The target is a MerR-family DNA-binding transcriptional regulator from Actinomycetes. Its site combines a histidine-bearing helical surface with several arginines, some on nearby loops.

Target sequence: MRIGDAAVEVGVATHVLRHWEDVGVLVPPREPGGQRSYSDEHVARARLIFLCQRAGLSLDQIKQLIVADTADRAARLREHRAAIAGRIDELRRADAFLEHTLTCAHPVVTQCPECSGFASGRDLTAAARPFR

Starting minibinder, 87 residues: NHGGRPTLDDLDEAVDEGVRVIVLYEEEGMEPEEFARELQEKIDNLEDLINRYEAQLEEEGEEESYDFKDNKDFLREFRRILEAARQ

Modelled complex:
Amino acid sequence: MRIGDAAVEVGVATHVLRHWEDVGVLVPPREPGGQRSYSDEHVARARLIFLCQRAGLSLDQIKQLIVADTADRAARLREHRAAIAGRIDELRRADAFLEHTLTCAHPVVTQCPECSGFASGRDLTAAARPFR
Amino acid sequence: NHGGRPTLDDLDEAVDEGVRVIVLYEEEGMEPEEFARELQEKIDNLEDLINRYEAQLEEEGEEESYDFKDNKDFLREFRRILEAARQ
């Protein structure tokens, strides 16, 4: 399929596929006359690359995963999962803070002990209000 | 280009130059005015190559290849991106 059709199937802008080719992450074969040809397998690989980027991996990290042996790949994946877990914790803390501020009656945030506790890095899940 | 006729490889390179400017903006955060100037330059070059290549096809009575249609689609995409950045 043409690059434009492949970009639609993957869910990226067409310049993203050109960039991935330029950096060597996904290189489509050329037909006679130089036309790029994306197969269903290339689209599947492109979807995996897109998922890795949404997970916060750089293109360099994705290239390293592609060429890694099984043990090295597992080690790199564990490192990335740990980083994602840290990001989840940060987002949970931010969400708990925002939830509290919706119900906070204090006129100044710095006068609220719970708001100040969020700033000091206390366990945000303990400060969250019960909700449905 | 002194007397040279554009090739599809010339158009491909002009597209890649535009793509590199867009990626640099998205990943490293160029100043918006610098981005607009750089991308406009790549658009102007690509448009010139497209117009000259179209004239060649018309002179020779040849049909547009899918490669050439893709290059024209990139010109439209670059213009949309530039317009959005100027808003």

All structures and binding outcomes here are computed, not measured experimentally. Each trial modifies the incumbent, the best design so far, which stays unless beaten. Residues belong to the binder unless marked as the target's.

## Trial 1

On helix 3, Asp67 hydrogen-bonds to the backbone of target Gln35, and Phe74 rests against target Ile3, Thr14, His15 and Arg18. How does Asp67Ile+Phe74Tyr affect binding?

Prediction: Very negatively, most likely, with no reliable pose. A lost hydrogen bond or a poorly accommodated hydroxyl could be responsible.

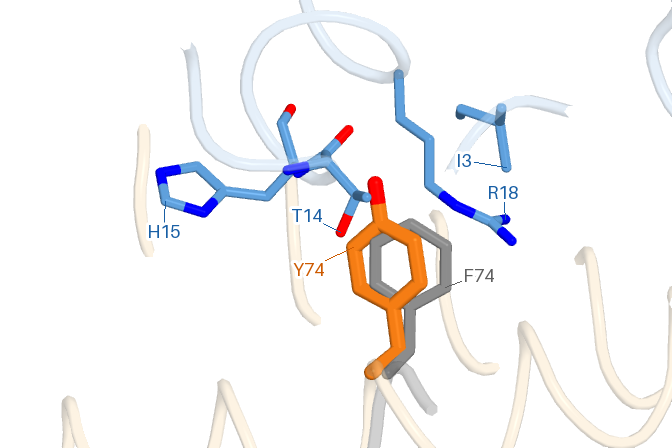
Phe74Tyr beside target Ile3, Thr14, His15 and Arg18, with the old side chain gray, the new orange and target residues blue. Throughout, dashed lines are the polar contacts of just the one model drawn; the text counts only contacts that most of the models share.

## Trial 2

Lys69 grazes target Arg2, while Phe74 sits against the target helix. Does Lys69Gln+Phe74Gln at least match the incumbent?

Prediction: No, it falls short, and its placement is uncertain. Polar glutamine may replace the ring's packing poorly.

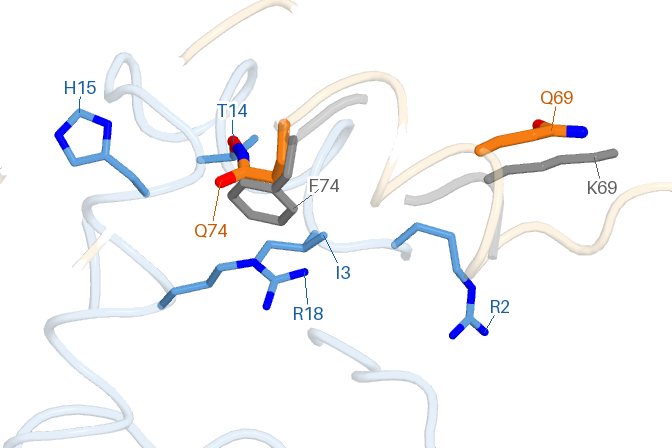
Lys69Gln+Phe74Gln beside target Arg2, Ile3, Thr14, His15 and Arg18.

## Trial 3

On helix 3, Tyr66 lies against target Arg2 and Gln35, and Ile81 brushes target His15. Does Tyr66Trp+Ile81Asn alter binding at all?

Prediction: Yes, it weakens it greatly, leaving no dependable pose. Tryptophan may be too bulky, or asparagine may destabilize the helix.

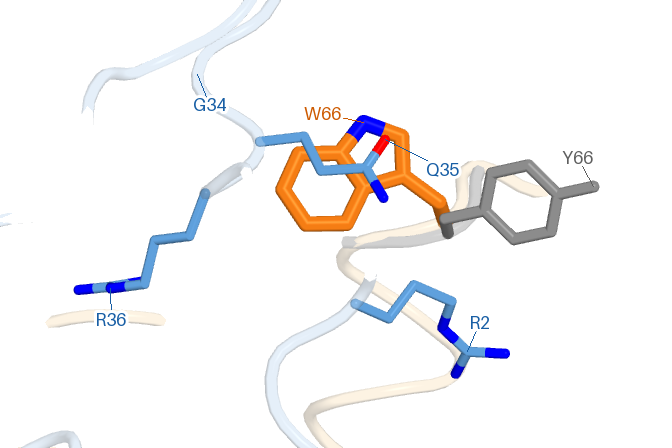
Tyr66Trp, overlaid on the incumbent's pose, with target Arg2, Gly34, Gln35 and Arg36.

## Trial 4

Asp12 on helix 1 forms salt bridges with target Arg18, Arg30 and Arg36; Tyr66 meets target Arg2 and Gln35. Should Asp12Trp+Tyr66Leu enhance or reduce affinity?

Prediction: A large reduction is expected, without a convincing complex. Removing the arginine cluster's negative partner is a plausible cause.

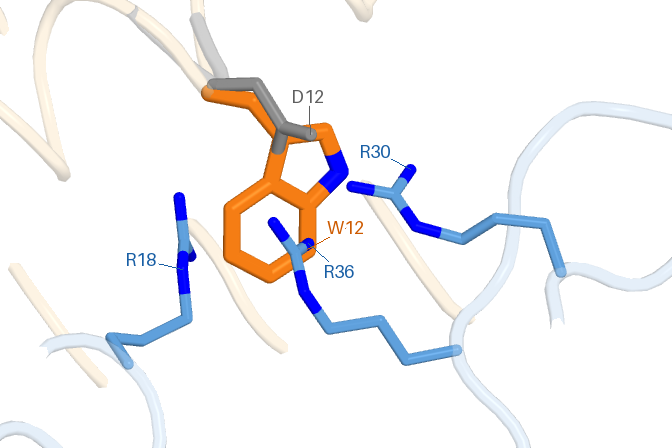
Asp12Trp, overlaid on the incumbent's pose, with target Arg18, Arg30 and Arg36.

## Trial 5

On helix 1, Asp16 forms a salt bridge with target Arg18, while Val21 has no lasting target contact. What is the impact of Asp16Asn+Val21Leu?

Prediction: Positive, most likely, and both substitutions enter the incumbent. Asn16 hydrogen-bonds to target Arg18; Leu21 stays off the interface. The neutral amide may ease repulsion near target Asp22, or leucine may stabilize the helix.

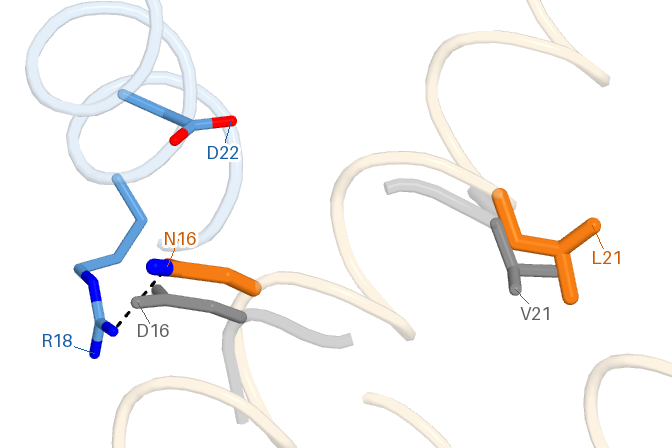
Asp16Asn+Val21Leu with target Arg18 and Asp22.

## Trial 6

Asn16 hydrogen-bonds to target Arg18, Phe74 covers the target helix, and Glu77 hydrogen-bonds to target His15's backbone and side chain. Is Asn16Asp+Phe74Ala+Glu77Ala at least as good as the incumbent?

Prediction: No, it falls far short, with no settled pose. Besides the reversion at 16, the alanines probably sacrifice packing and hydrogen bonding.

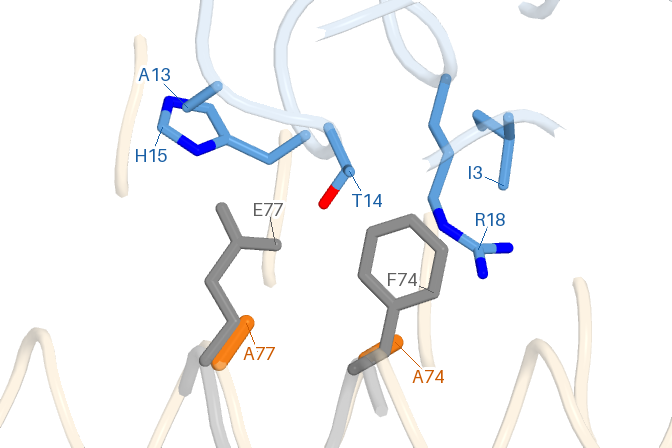
Phe74Ala+Glu77Ala beside target Ile3, Ala13, Thr14, His15 and Arg18.

## Trial 7

Val15 leans on target Arg18, while Glu26 and Glu77 hydrogen-bond to target His15 from separate helices. Does Val15Ala+Glu26Lys+Glu77Val do anything to binding?

Prediction: Yes, it weakens it severely, and docking becomes uncertain. Stripping the histidine of its acidic partners may compound reduced packing at 15.

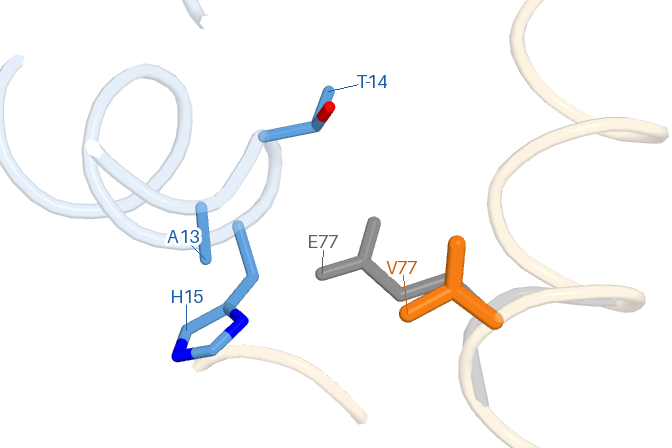
Glu77Val, overlaid on the incumbent's pose, with target Ala13, Thr14 and His15.

## Trial 8

Asp73 on helix 3 forms a salt bridge with target Arg2, and Ile81 skims target His15. Is Asp73Gln+Ile81Gln affinity-enhancing or affinity-reducing?

Prediction: Expected to be reducing. Gln73 loses steady contact, and Gln81 remains marginal. Asn71 gains a hydrogen bond to target Arg18, but Phe74 leaves target Ile3. The missing salt bridge seems the likeliest cost.

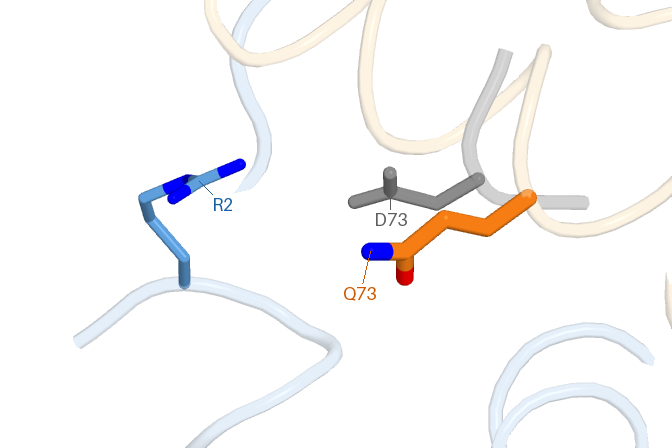
Asp73Gln with target Arg2.

## Trial 9

Val19, Ile22 and Phe74 all nestle against target His15, with Val19 also reaching target His19. How does Val19Glu+Ile22Leu+Phe74Asn affect binding?

Prediction: Very negatively, most likely; no trustworthy arrangement emerges. Polar groups at 19 and 74 probably cover the histidine rings poorly.

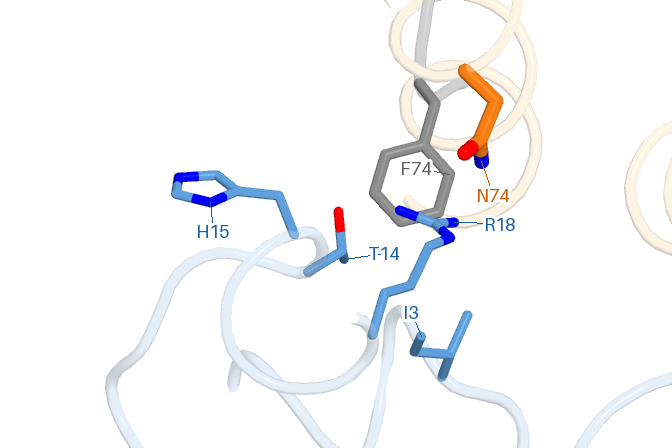
Phe74Asn beside target Ile3, Thr14, His15 and Arg18.

## Trial 10

Asn16 hydrogen-bonds to target Arg18, and Tyr66 rests on target Gln35. Can Asn16Arg+Tyr66Phe equal the incumbent?

Prediction: No, it falls far short. Arg16 pairs with target Asp22 but approaches the positive target Arg18; Phe66 contacts target Gly33 and Gln35. Asp70 gains a salt bridge to target Arg36, while Asp12 loses target Arg30 and Arg36, and Arg20 loses target Asp22. The added charge seemingly disrupts the existing network.

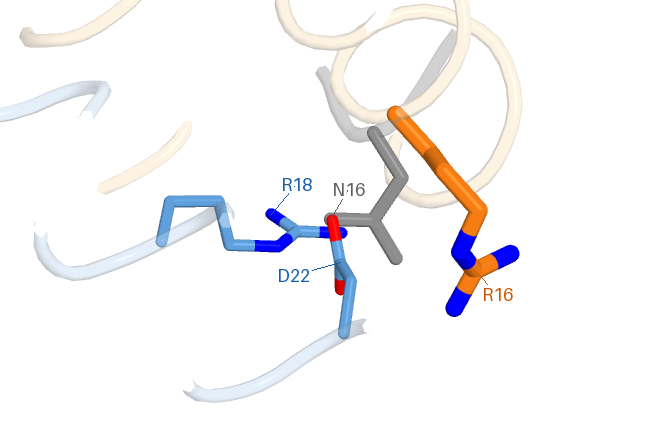
Asn16Arg beside target Arg18 and Asp22.

## Trial 11

Asp12 engages the target's arginine cluster, and Arg20 forms a salt bridge with target Asp22. Does Asp12Glu+Arg20Leu make any difference?

Prediction: Yes, binding is much weaker and the pose unresolved. Glutamate keeps the charge but may reach too far, while leucine cannot form a salt bridge.

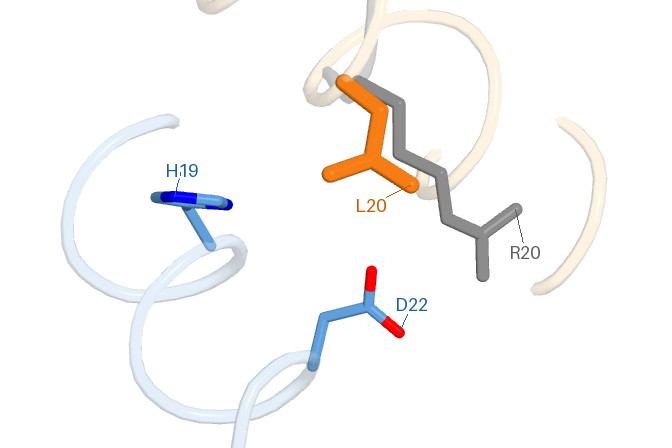
Arg20Leu, overlaid on the incumbent's pose, with target His19 and Asp22.

## Trial 12

Asp12 pairs with the target's arginine cluster, Asp73 with target Arg2, and Glu77 with target His15. Should Asp12Asn+Asp73Gly+Glu77Met raise or lower affinity?

Prediction: Expected to lower it sharply, with no credible docking. Losing acids probably spoils charge complementarity, and glycine may loosen helix 3.

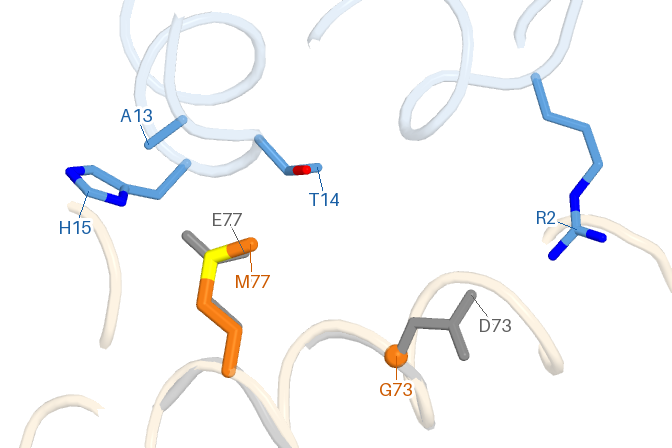
Asp73Gly+Glu77Met, overlaid on the incumbent's pose, with target Arg2, Ala13, Thr14 and His15.

## Trial 13

Asp12 and Asp73 bridge to target arginines, and Arg20 to target Asp22. What is the impact of Asp12Leu+Arg20Tyr+Asp73Met?

Prediction: Strongly negative, most likely, and the binder cannot be placed reliably. Uncharged replacements presumably forfeit salt bridges along both contacting helices.

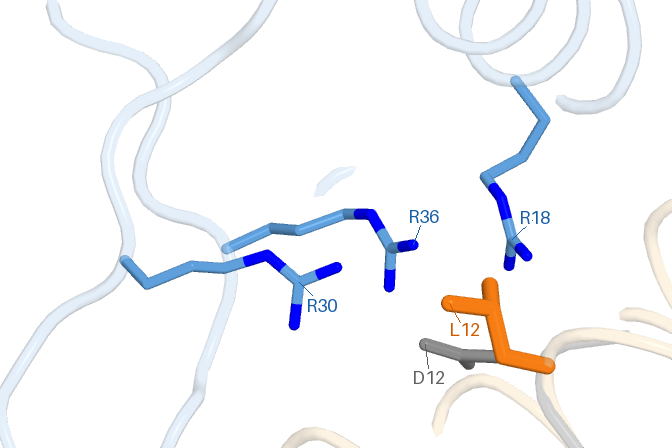
Asp12Leu, overlaid on the incumbent's pose, with target Arg18, Arg30 and Arg36.

## Trial 14

Val15 touches target Arg18, and Val19 touches target His15 and His19. Does Val15Gln+Val19Gln clear the incumbent's bar?

Prediction: No, it misses widely and lacks a clear pose. These close contacts may need compact, nonpolar side chains.

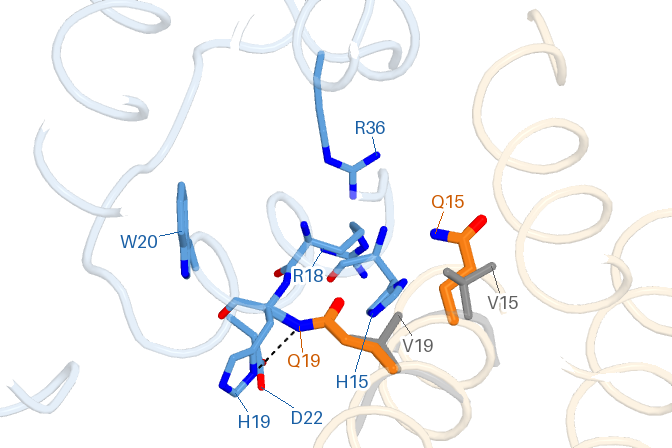
Val15Gln+Val19Gln beside target His15, Arg18, His19, Trp20, Asp22 and Arg36.

## Trial 15

Tyr66 lies against target Gln35, and Lys69 grazes target Arg2. Does Tyr66Asn+Lys69Leu change binding at all?

Prediction: Yes, it strengthens it, and both substitutions carry forward. Asn66 rests against target Arg2, which Leu69 only brushes. Removing a positive charge near that arginine may help, as may a smaller residue at 66; neither effect is isolated.

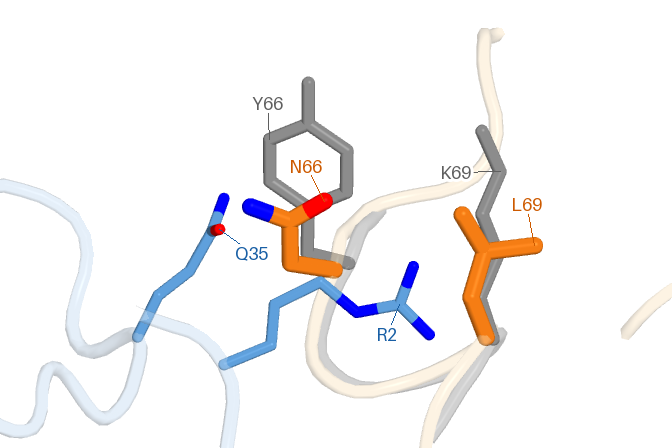
Tyr66Asn+Lys69Leu beside target Arg2 and Gln35.

## Trial 16

Arg20 pairs with target Asp22, Phe74 covers the target helix, and Ile81 skims target His15. Is Arg20Ser+Phe74Gln+Ile81Thr likely to enhance or reduce affinity?

Prediction: A steep reduction is expected, with placement in doubt. A lost salt bridge probably adds to poorer packing at 74.

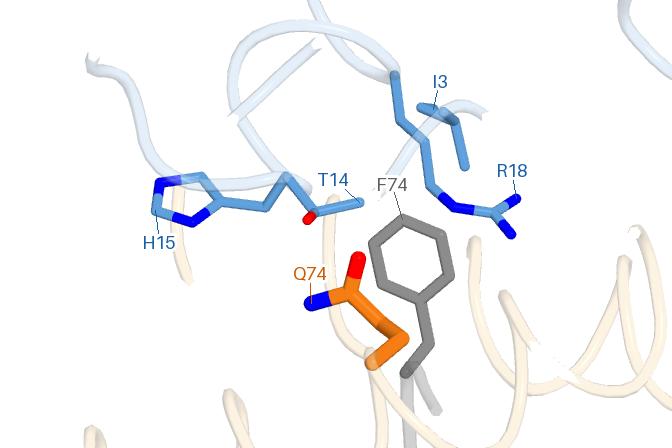
Phe74Gln beside target Ile3, Thr14, His15 and Arg18.

## Trial 17

Leu8 on helix 1 and Glu38 on helix 2 lack persistent target contacts; Phe74 meets target Ile3, Thr14, His15 and Arg18. How does Leu8Met+Glu38Arg+Phe74Leu affect binding?

Prediction: Positively, most likely, and all three are kept. Leu74 retains those contacts except target Ile3, while Met8 and Arg38 stay off the interface. Asn16 gains packing against target Asp22, as does Glu77 against target His15, and Asn71 hydrogen-bonds to target Arg18. A smaller hydrophobic residue may let its neighbors settle closer, though the other substitutions could contribute.

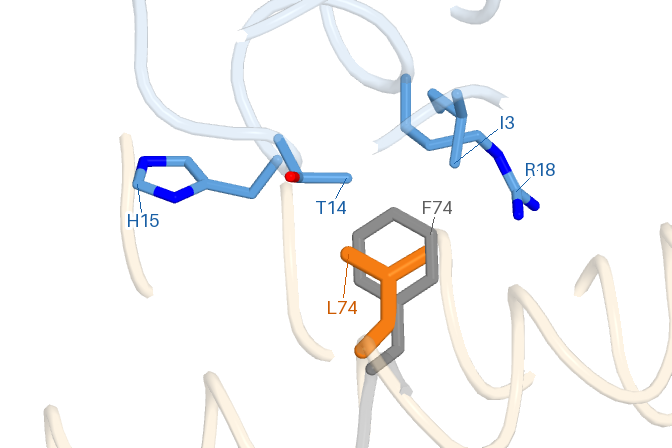
Phe74Leu beside target Ile3, Thr14, His15 and Arg18.

## What the target wants

The best design, predicted to bind far better than the start, carries Leu8Met+Asp16Asn+Val21Leu+Glu38Arg+Tyr66Asn+Lys69Leu+Phe74Leu and has a confidently modelled interface.

Final sequence: NHGGRPTMDDLDEAVNEGVRLIVLYEEEGMEPEEFARRLQEKIDNLEDLINRYEAQLEEEGEEESNDFLDNKDLLREFRRILEAARQ

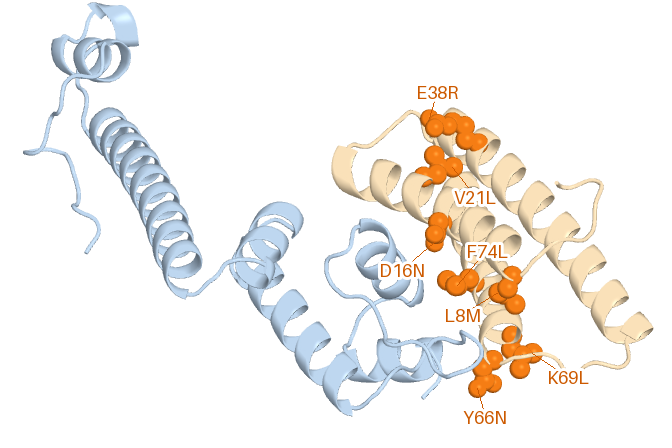
The final complex, target pale blue and binder pale orange, with side chains that differ from the start as orange spheres.

The predictions favor a nonpolar center bordered by complementary charges. Val15, Val19, Ile22, Val23 and Leu74 together cover target Thr14, His15, Arg18 and His19. Position 74 appears to need hydrophobic bulk, but not an aromatic ring.

Around this center, the favored design sets acids against target arginines: Asp12 with target Arg18 and Arg36, Asp67 with target Arg30 and Arg36, and Asp70 and Asp73 with target Arg2. Arg20 pairs with target Asp22, Glu26 and Glu77 hydrogen-bond to target His15, and neutral Asn16 and Asn71 to target Arg18. Uncharged Asn66 and Leu69 lie against target Arg2.

Because substitutions always come in groups, individual preferences remain inferences. With that caution, the predictions favor keeping the acids at 12, 73 and 77 and the arginine at 20, while avoiding positive charge at 16 and polar side chains at 15, 19 and 74.